Substitutions in a minibinder against a polyketide cyclase

The starting design is a 70-residue minibinder that lays two helices against a polyketide cyclase from an Acidobacteriota bacterium. All structures and binding effects here are computed estimates that await experimental confirmation.

Target sequence: MSVDIDAPTERVWGVMRDVERWHEWTASITSVTRVDHGPLAIGSRARVRQPKLLPAEFIVTELEENTGFTWVTLSPGVTATARHSVEPIPGGTRATLSVQFDGLAAPIVAWMTRNLNDRYLALEAAGLKKRSEALSGAS

Starting design: QHPPSSSKAAIEALIAILKAFYAAMKAAVKEYARENEGDEDEAEELEEIEDDFAENYQETLQALEDLRRR

Here is the predicted structure of the unmutated complex.
């Protein structure tokens, strides 16, 4: 899922990487609690609580400043990979958000959570846009 | 993960995976409840999560059972 945001890429990235504040701008997140200190980096861990889902611990596997990050949670029989990226476009930034399931239980999990995942990605994209544009004053 | 030659065998495998996944999810709920013992708001949220999982599990199981019978 992609959204075009009327704000500089560095601003959108700053909102995106500040994972413990996500609950302030998307209803898809109840809380994100980091278990480590310092800037978000490869190997950082966070406990993520979302409505209707069990809390999960995500581990950052990829991160590039002003570009994006990926984090992964492992559950019995399924791995969930969430990717977050930003790129400059004329007049602003394009953010792209996705979730992918792998493993023996992946077809079951994807089917059981299909409507919820679609709604949560939409809430995250819209919230990121609104928060980033409010901070920049570009709206 | 689907055998090419039999849809009923593939559906039965999916039912087995669903039951194992649901059992694993219930175990995870118990562990989370243990970690957060005494937090009444958390206990209410967890109960809602369990109810949603059980309903979703039953709907998924019914859909697979219906496919098996076709």
């Amino acid at each position: 899922m992609s959204v075009d945001i009327d704000a500089p890429t560095e601003r959108v990235w700053g909102v995106m990487r500040d994972v413990e504040r996500w609950h302030e701008w998307t209803a898809s997140i109840t809380s994100v609690t980091r278990v480590d200190h310092g800037p978000l980096a490869i190997g950082s861990r966070a406990r993520v609580r979302q409505p209707k889902l069990l809390p999960a611990e995500f581990i950052v596997t990829e991160l590039e400043e002003n570009t994006g990050f990926t984090w992964v949670t492992l559950s019995p029989g399924v791995t969930a990979t969430a990717r977050h990226s930003v790129e400059p476009i004329p007049g602003g930034t394009r953010a792209t958000l996705s979730v992918q399931f792998d493993g023996l239980a992946a077809p079951i999990v994807a089917w059981m959570t299909r409507n919820l995942n679609d709604r949560y990605l939409a809430l995250e994209a819209a919230g990121l846009k609104k928060r980033s544009e409010a901070l920049s004053g570009a709206s | 993960q689907h055998p090419p030659s039999s849809s009923k065998a593939a559906i039965e495998a999916l039912i087995a995976i669903l039951k194992a996944f649901y059992a694993a999810m219930k175990a995870a709920v118990k562990e989370y409840a243990r970690e957060n013992e005494g937090d009444e708001d958390e206990a209410e949220e967890l109960e809602e999560i369990e109810d949603d999982f059980a309903e979703n599990y039953q709907e998924t199981l019914q859909a697979l059972e219906d496919l098996r019978r076709r």

On binder helix 1, Leu14, Ile17, Leu18 and Phe21 cover a hydrophobic patch formed by Ala105, Ile108 and Val109 of a target helix. Binder Ala24 meets target Pro76, while binder Met25, Val29 and Tyr32 rest on the target loop carrying Leu54 and Pro55. From helix 2, Ile49 and Phe53 reach the same loop, and Asn56 hydrogen-bonds to the backbone of target Met112. Salt bridges link binder Glu35 to target Arg47, binder Glu42 and Glu45 to target Arg49, and binder Asp52 to target Lys52.

Predicted binding after F21P/L64R deteriorates relative to the starting design. Binder Phe21 originally lies against target Val109, and binder Leu64 grazes target Ile108. The mutant cannot be placed reliably, so its contacts are unknown. Proline removes an aromatic ring and may distort helix 1, although the new charge beside a hydrophobic patch could also matter.

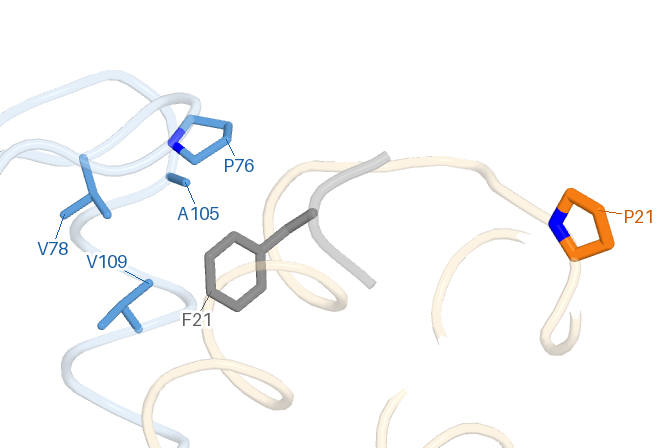
F21P laid onto the earlier pose near target Pro76, Val78, Ala105 and Val109, with the old side chain gray, the new one orange and target residues blue. In every panel, a dashed line is a polar contact in that particular model; the text goes by what most predictions agree on, which may be fewer bonds.

Grafting F21A/A24L onto the starting design loosens its predicted grip. The substitutions shrink the side chain facing target Val109 and enlarge the one facing target Pro76. No dependable pose emerges, but the leucine plausibly fails to replace the surface lost with the ring.

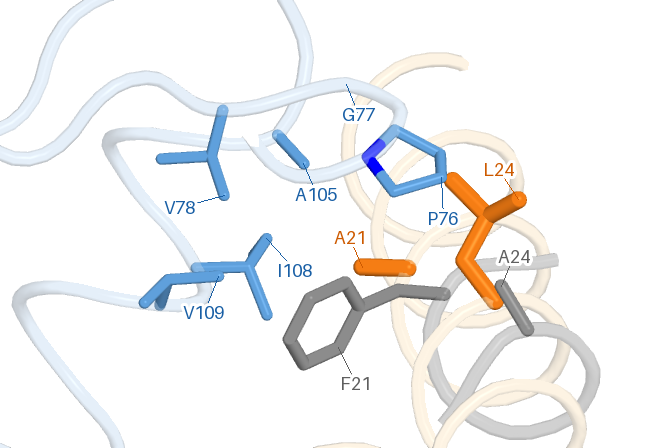
F21A and A24L beside target Pro76, Val78, Ala105, Ile108 and Val109.

Next under evaluation is I17Q/E35W, and the result is a looser predicted binder than the starting design. Binder Ile17 offers a nonpolar surface to target Ala105, and binder Glu35 pairs with target Arg47. Glutamine makes the first site polar and tryptophan removes the charge from the second. Either could contribute, and the mutant's placement is too uncertain to say which.

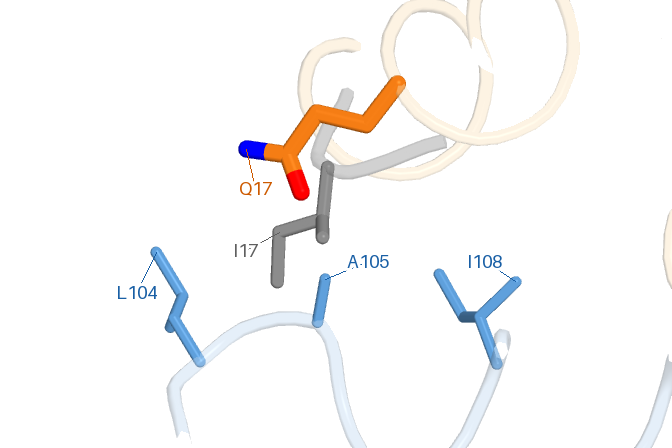
I17Q beside target Leu104, Ala105 and Ile108.

If we introduce L18I/F53L, we expect looser binding. In the starting design, Leu18 contacts target Ile108 and Phe53 contacts target Leu54, but the mutant has no trustworthy pose. Both sites stay hydrophobic, which suggests that shape matters: isoleucine branches close to the helix backbone, and leucine has less reach than phenylalanine.

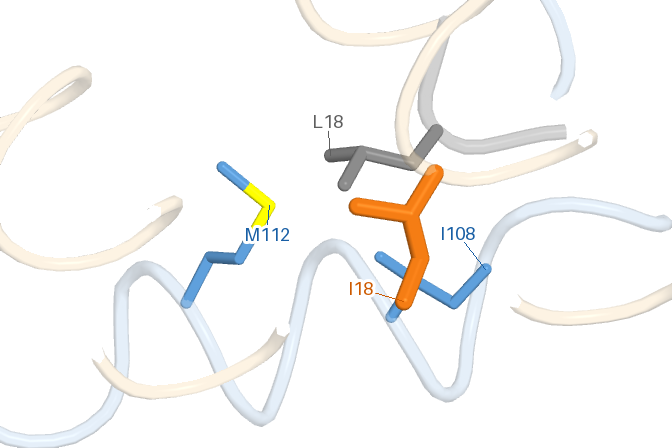
L18I beside target Ile108 and Met112.

The E42I/E47K mutant is predicted to bind more avidly than the starting design and becomes the current lead. Binder position 42 gives up its salt bridge to target Arg49, and neither new residue holds a lasting target contact. The bridge from binder Glu35 to target Arg47 also disappears, as does the hydrogen bond from binder Asn56 to target Met112. The contacts do not explain the gain, though less charge repulsion within the acidic helix 2 is one possibility.

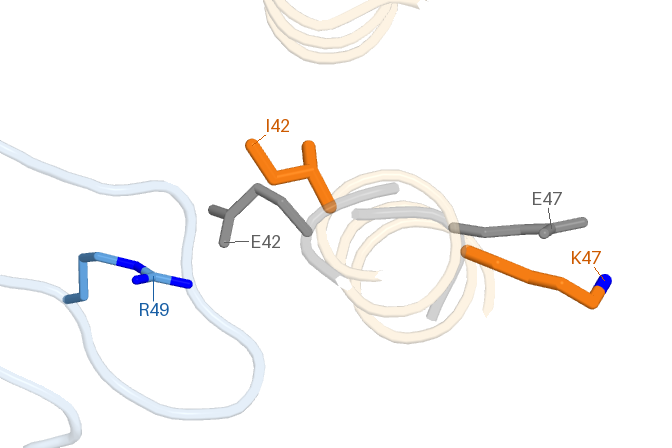
E42I and E47K with target Arg49.

After S7E/N56P, computed binding deteriorates sharply. Binder Ser7 has no persistent partner on the target, and binder Asn56 only brushes target Met112 in the current lead. The mutant's pose is unresolved. Proline lacks the backbone hydrogen-bond donor that a helix uses, so disruption of helix 2 is a reasonable suspect.

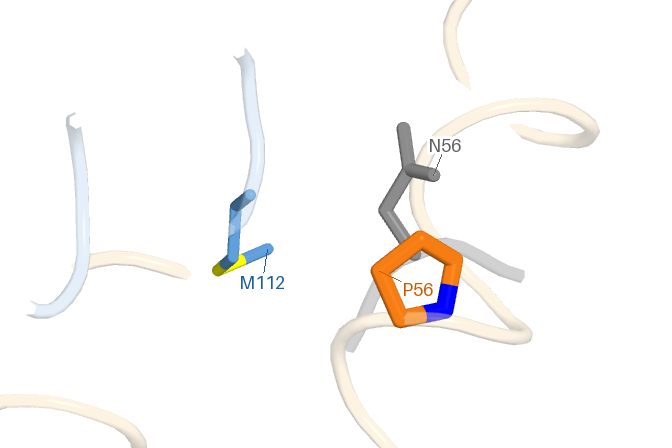
N56P beside target Met112.

Grafting L18A/L46A onto the current lead greatly improves its predicted grip, and both substitutions are carried forward. Binder Ala18 still touches target Ile108, as leucine did, while position 46 gives up a marginal contact with target Leu54. Binder Tyr32 now reaches that leucine. Smaller, helix-favoring side chains may let the binder settle more snugly, but neither alanine can be credited alone.

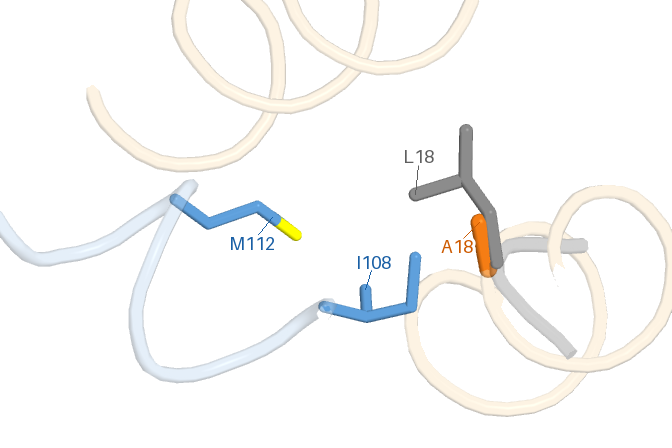
L18A beside target Ile108 and Met112.

The mutant now evaluated is L14Q/Y32W, a far looser binder than the current lead by prediction. Binder Gln14 keeps the contact with target Ile108, and binder Trp32 keeps those with target Leu54 and Pro55, but binder Ile49 loses its hold on Leu54. A polar amide may be a poor partner for isoleucine, or the larger ring may disturb packing around the loop.

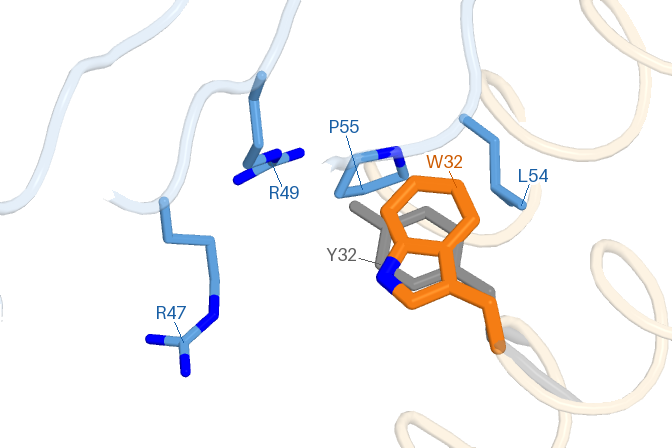
Y32W beside target Arg47, Arg49, Leu54 and Pro55.

If we introduce F21Y/A28R, we see tighter predicted binding, and this mutant becomes the current lead. Binder Tyr21 lies against target Val109 and Met112, just as phenylalanine did in the preceding lead. Binder position 28 trades a faint contact with target Leu54 for packing against target Pro76, and binder Met25 also shifts from Leu54 to Pro76. The gain may come from arginine's long aliphatic stem helping to cover the proline, though the tyrosine's share is not isolated.

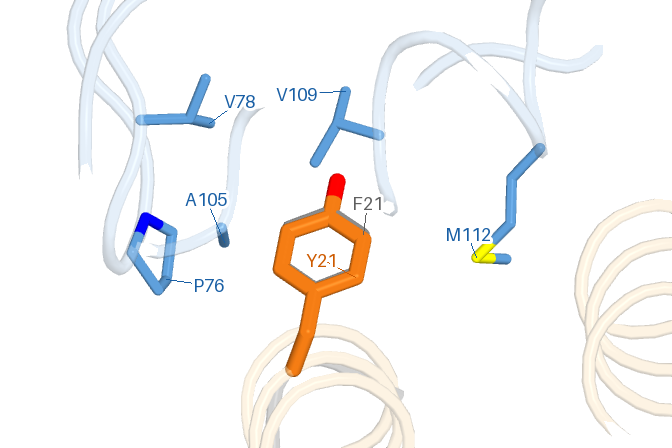
F21Y among target Pro76, Val78, Ala105, Val109 and Met112.

The S6E/A13R mutant is expected to bind much as the current lead does and is not kept. Neither binder position engages the target consistently before or after substitution, so the new charges probably face solvent.

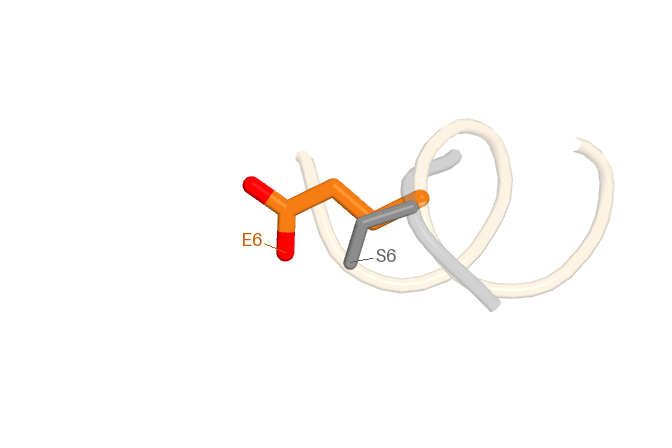
S6E, with no target residue close enough to be drawn.

Modelled binding after A18K/E45D deteriorates severely. In the current lead, Ala18 sits against target Ile108 and Glu45 forms a salt bridge with target Arg49. Lysine brings length and charge to a hydrophobic site, while aspartate shortens the reach toward the arginine. Both explanations are tentative because the mutant cannot be positioned with confidence.

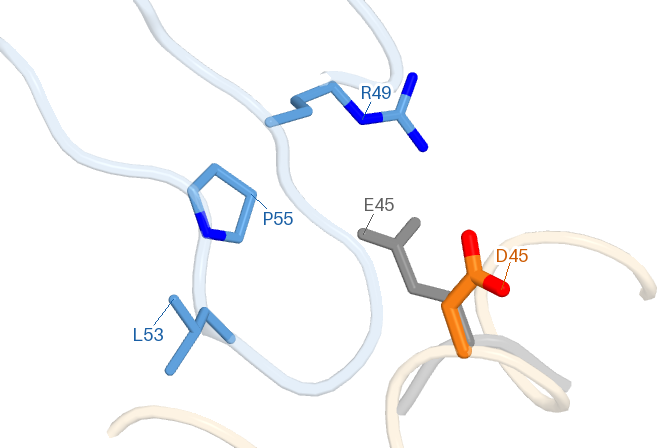
E45D laid onto the earlier pose near target Arg49, Leu53 and Pro55.

Adding E48Q/L64F to the current lead greatly loosens its computed grip. Binder Glu48 lies against target Lys52, and the neutral glutamine loses that contact. Binder Phe64 engages target Ile108 more fully than leucine did, yet the pair is unfavorable. Lost charge attraction near the lysine may be responsible, or the ring may fit awkwardly.

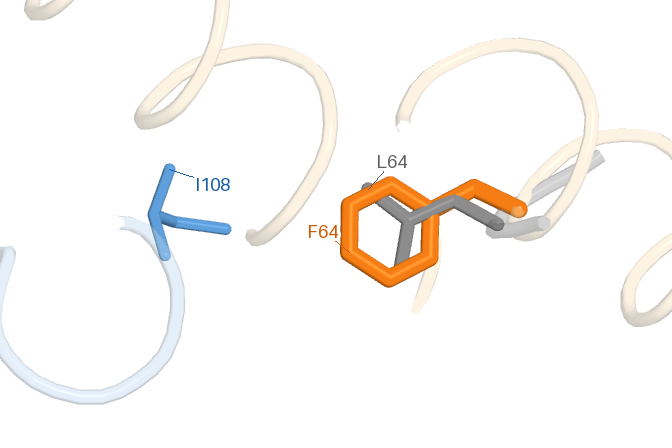
L64F beside target Ile108.

With I42V/N56A under evaluation, the binder is predicted to be about as tight as the current lead, which stays. Binder position 42 loses a glancing contact with target Arg49, while binder Ala56 settles against target Met112, which asparagine only skimmed. The amide at position 56 therefore appears dispensable.

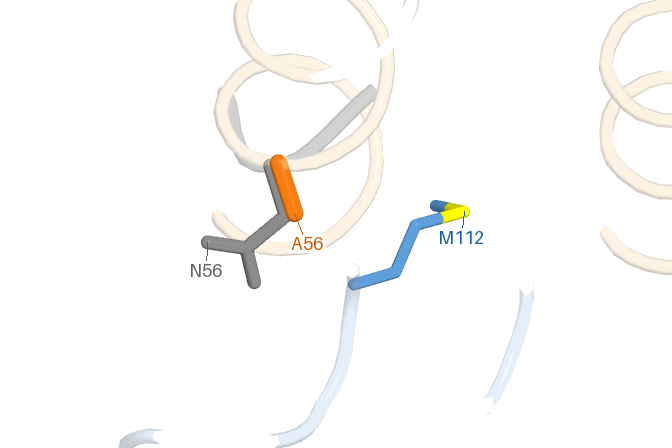
N56A beside target Met112.

If we introduce I17R/Y21M, the prediction is much looser binding. Binder position 17 exchanges packing against target Leu104 and Ala105 for a hydrogen bond to the Leu104 backbone. Binder Met21 only grazes target Ala105 and Val109, where tyrosine covered Val109 and Met112. Binder Ala24 and Met25 leave target Pro76, binder Met25 and Arg28 pick up target Leu54, and binder Thr60 hydrogen-bonds to target Trp111. These new interactions apparently cannot replace the hydrophobic seating of helix 1.

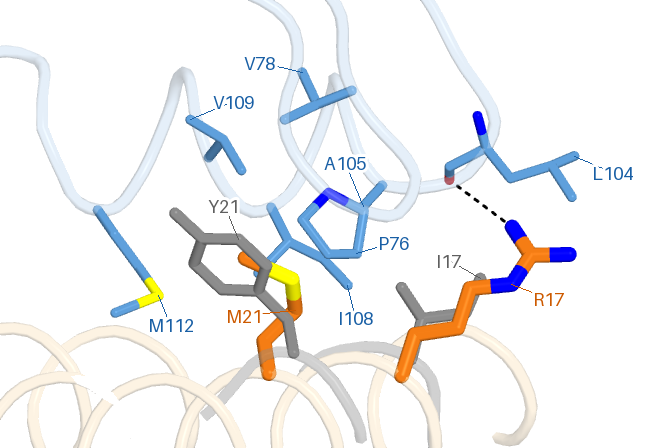
Y21M and I17R among target Pro76, Leu104, Ala105, Val109 and Met112.

The I49M/F53M mutant is computed to bind about as avidly as the current lead and is not adopted. Binder Met49 spans target Lys52, Leu53 and Leu54, as isoleucine did. Binder Met53 touches target Met112 more lightly than phenylalanine does in the current lead, while binder Asn56 regains its hydrogen bond to that residue's backbone. Flexible nonpolar side chains seem acceptable here, perhaps with small gains and losses cancelling.

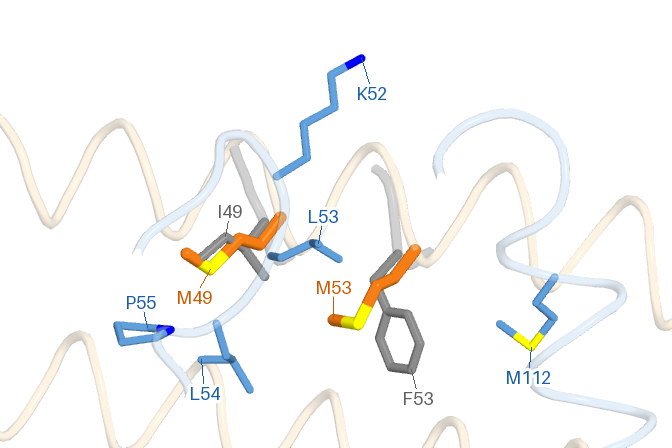
I49M and F53M beside target Lys52, Leu53, Leu54, Pro55 and Met112.

Predicted binding after V29W/F53Y falls steeply. Binder Val29 rests on target Leu54, whereas tryptophan finds no stable contact, and binder Met25 moves onto that leucine. Binder Tyr53 merely brushes target Leu53 and Met112, in place of phenylalanine's fuller contact with Met112. The indole may be too large for its site, or the hydroxyl may be unwelcome among nonpolar neighbors.

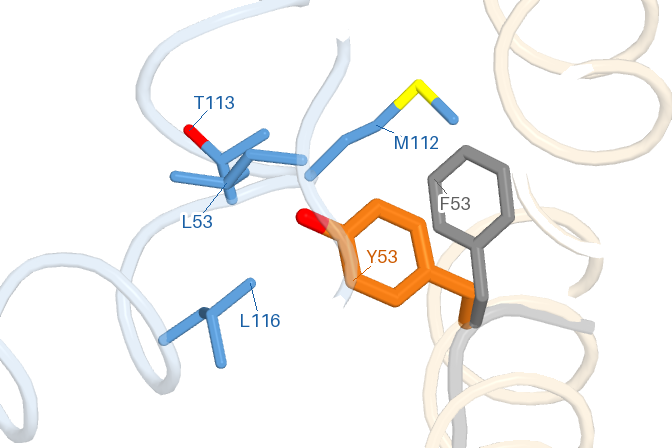
F53Y, with the old binder laid onto the new pose, near target Leu53, Met112, Thr113 and Leu116.

Grafting N56M/T60R onto the current lead is predicted to loosen its grip greatly. Binder position 56 stays in marginal contact with target Met112. Binder Arg60 retains threonine's packing against target Trp111 and Met112 and adds hydrogen bonds to their backbones, and binder Leu64 gains contact with Trp111. Against this, binder Ile49 loses target Lys52. The contacts do not readily account for so large a decline.

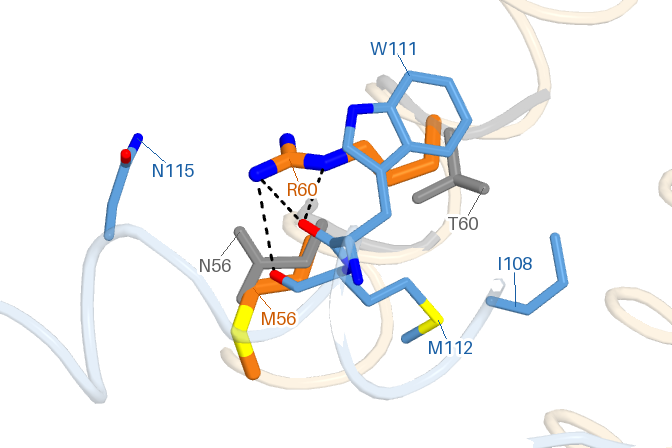
T60R and N56M beside target Ile108, Trp111, Met112 and Asn115.

Evaluating R28K/N56T gives a binder predicted to be about as tight as the current lead, which is retained. Binder Lys28 keeps arginine's contact with target Pro76 and adds target Leu54, while binder Thr56 meets target Met112 more fully than asparagine. This fits the idea that a long aliphatic stem, common to lysine and arginine, is the useful feature at position 28.

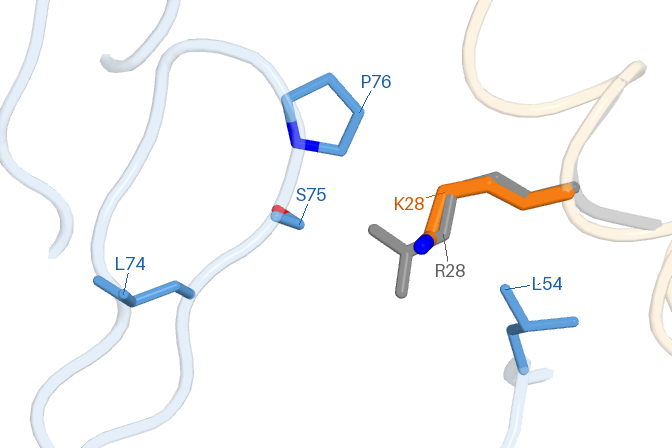
R28K beside target Leu54, Leu74, Ser75 and Pro76.

The best design overall is L18A/F21Y/A28R/E42I/L46A/E47K. It is predicted to bind far better than the starting design, and its interface is modelled with confidence.

Final design: QHPPSSSKAAIEALIAIAKAYYAAMKARVKEYARENEGDEDIAEEAKEIEDDFAENYQETLQALEDLRRR

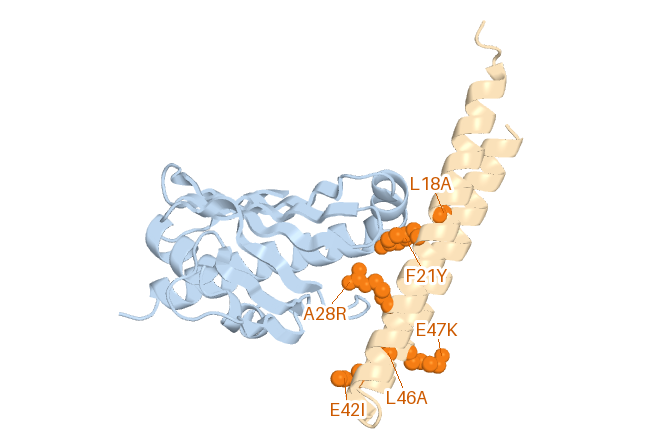
The whole final complex, with the target pale blue, the binder pale orange and the side chains that differ from the start as orange spheres.

Against this target, the predictions favor a closely fitted hydrophobic face bordered by acidic residues. Because the substitutions come in pairs, preferences at single positions remain inferences. The target surface from Leu104 to Met112 is best served by aliphatic side chains at binder positions 14 and 17, a small one at 18 and an aromatic ring at 21. Binder Phe53 and Thr60 extend this cover around target Trp111 and Met112. Target Pro76 takes binder Ala24, Met25 and a long arginine or lysine at 28. The target loop from Lys52 to Pro55 takes binder Val29, Tyr32 and Ile49, with alanine favored nearby at 46. Methionines at 49 and 53 are tolerated together.

At the edges, the favored design places Glu45 against target Arg49, Glu48 and Asp52 against target Lys52, and Glu59 against target Arg114. The starting salt bridges from binder positions 35 and 42 appear unnecessary, positions 6 and 13 accept charge, and 56 accepts alanine or threonine. The predictions argue against proline within either helix, polar or charged residues at 14, 17 and 18, loss of the ring at 21, and shortening the acid at 45 or neutralizing the one at 48. They also disfavor the mutants with extra bulk at 24, 29, 32, 53, 56, 60 or 64, even where the larger side chain makes new contacts.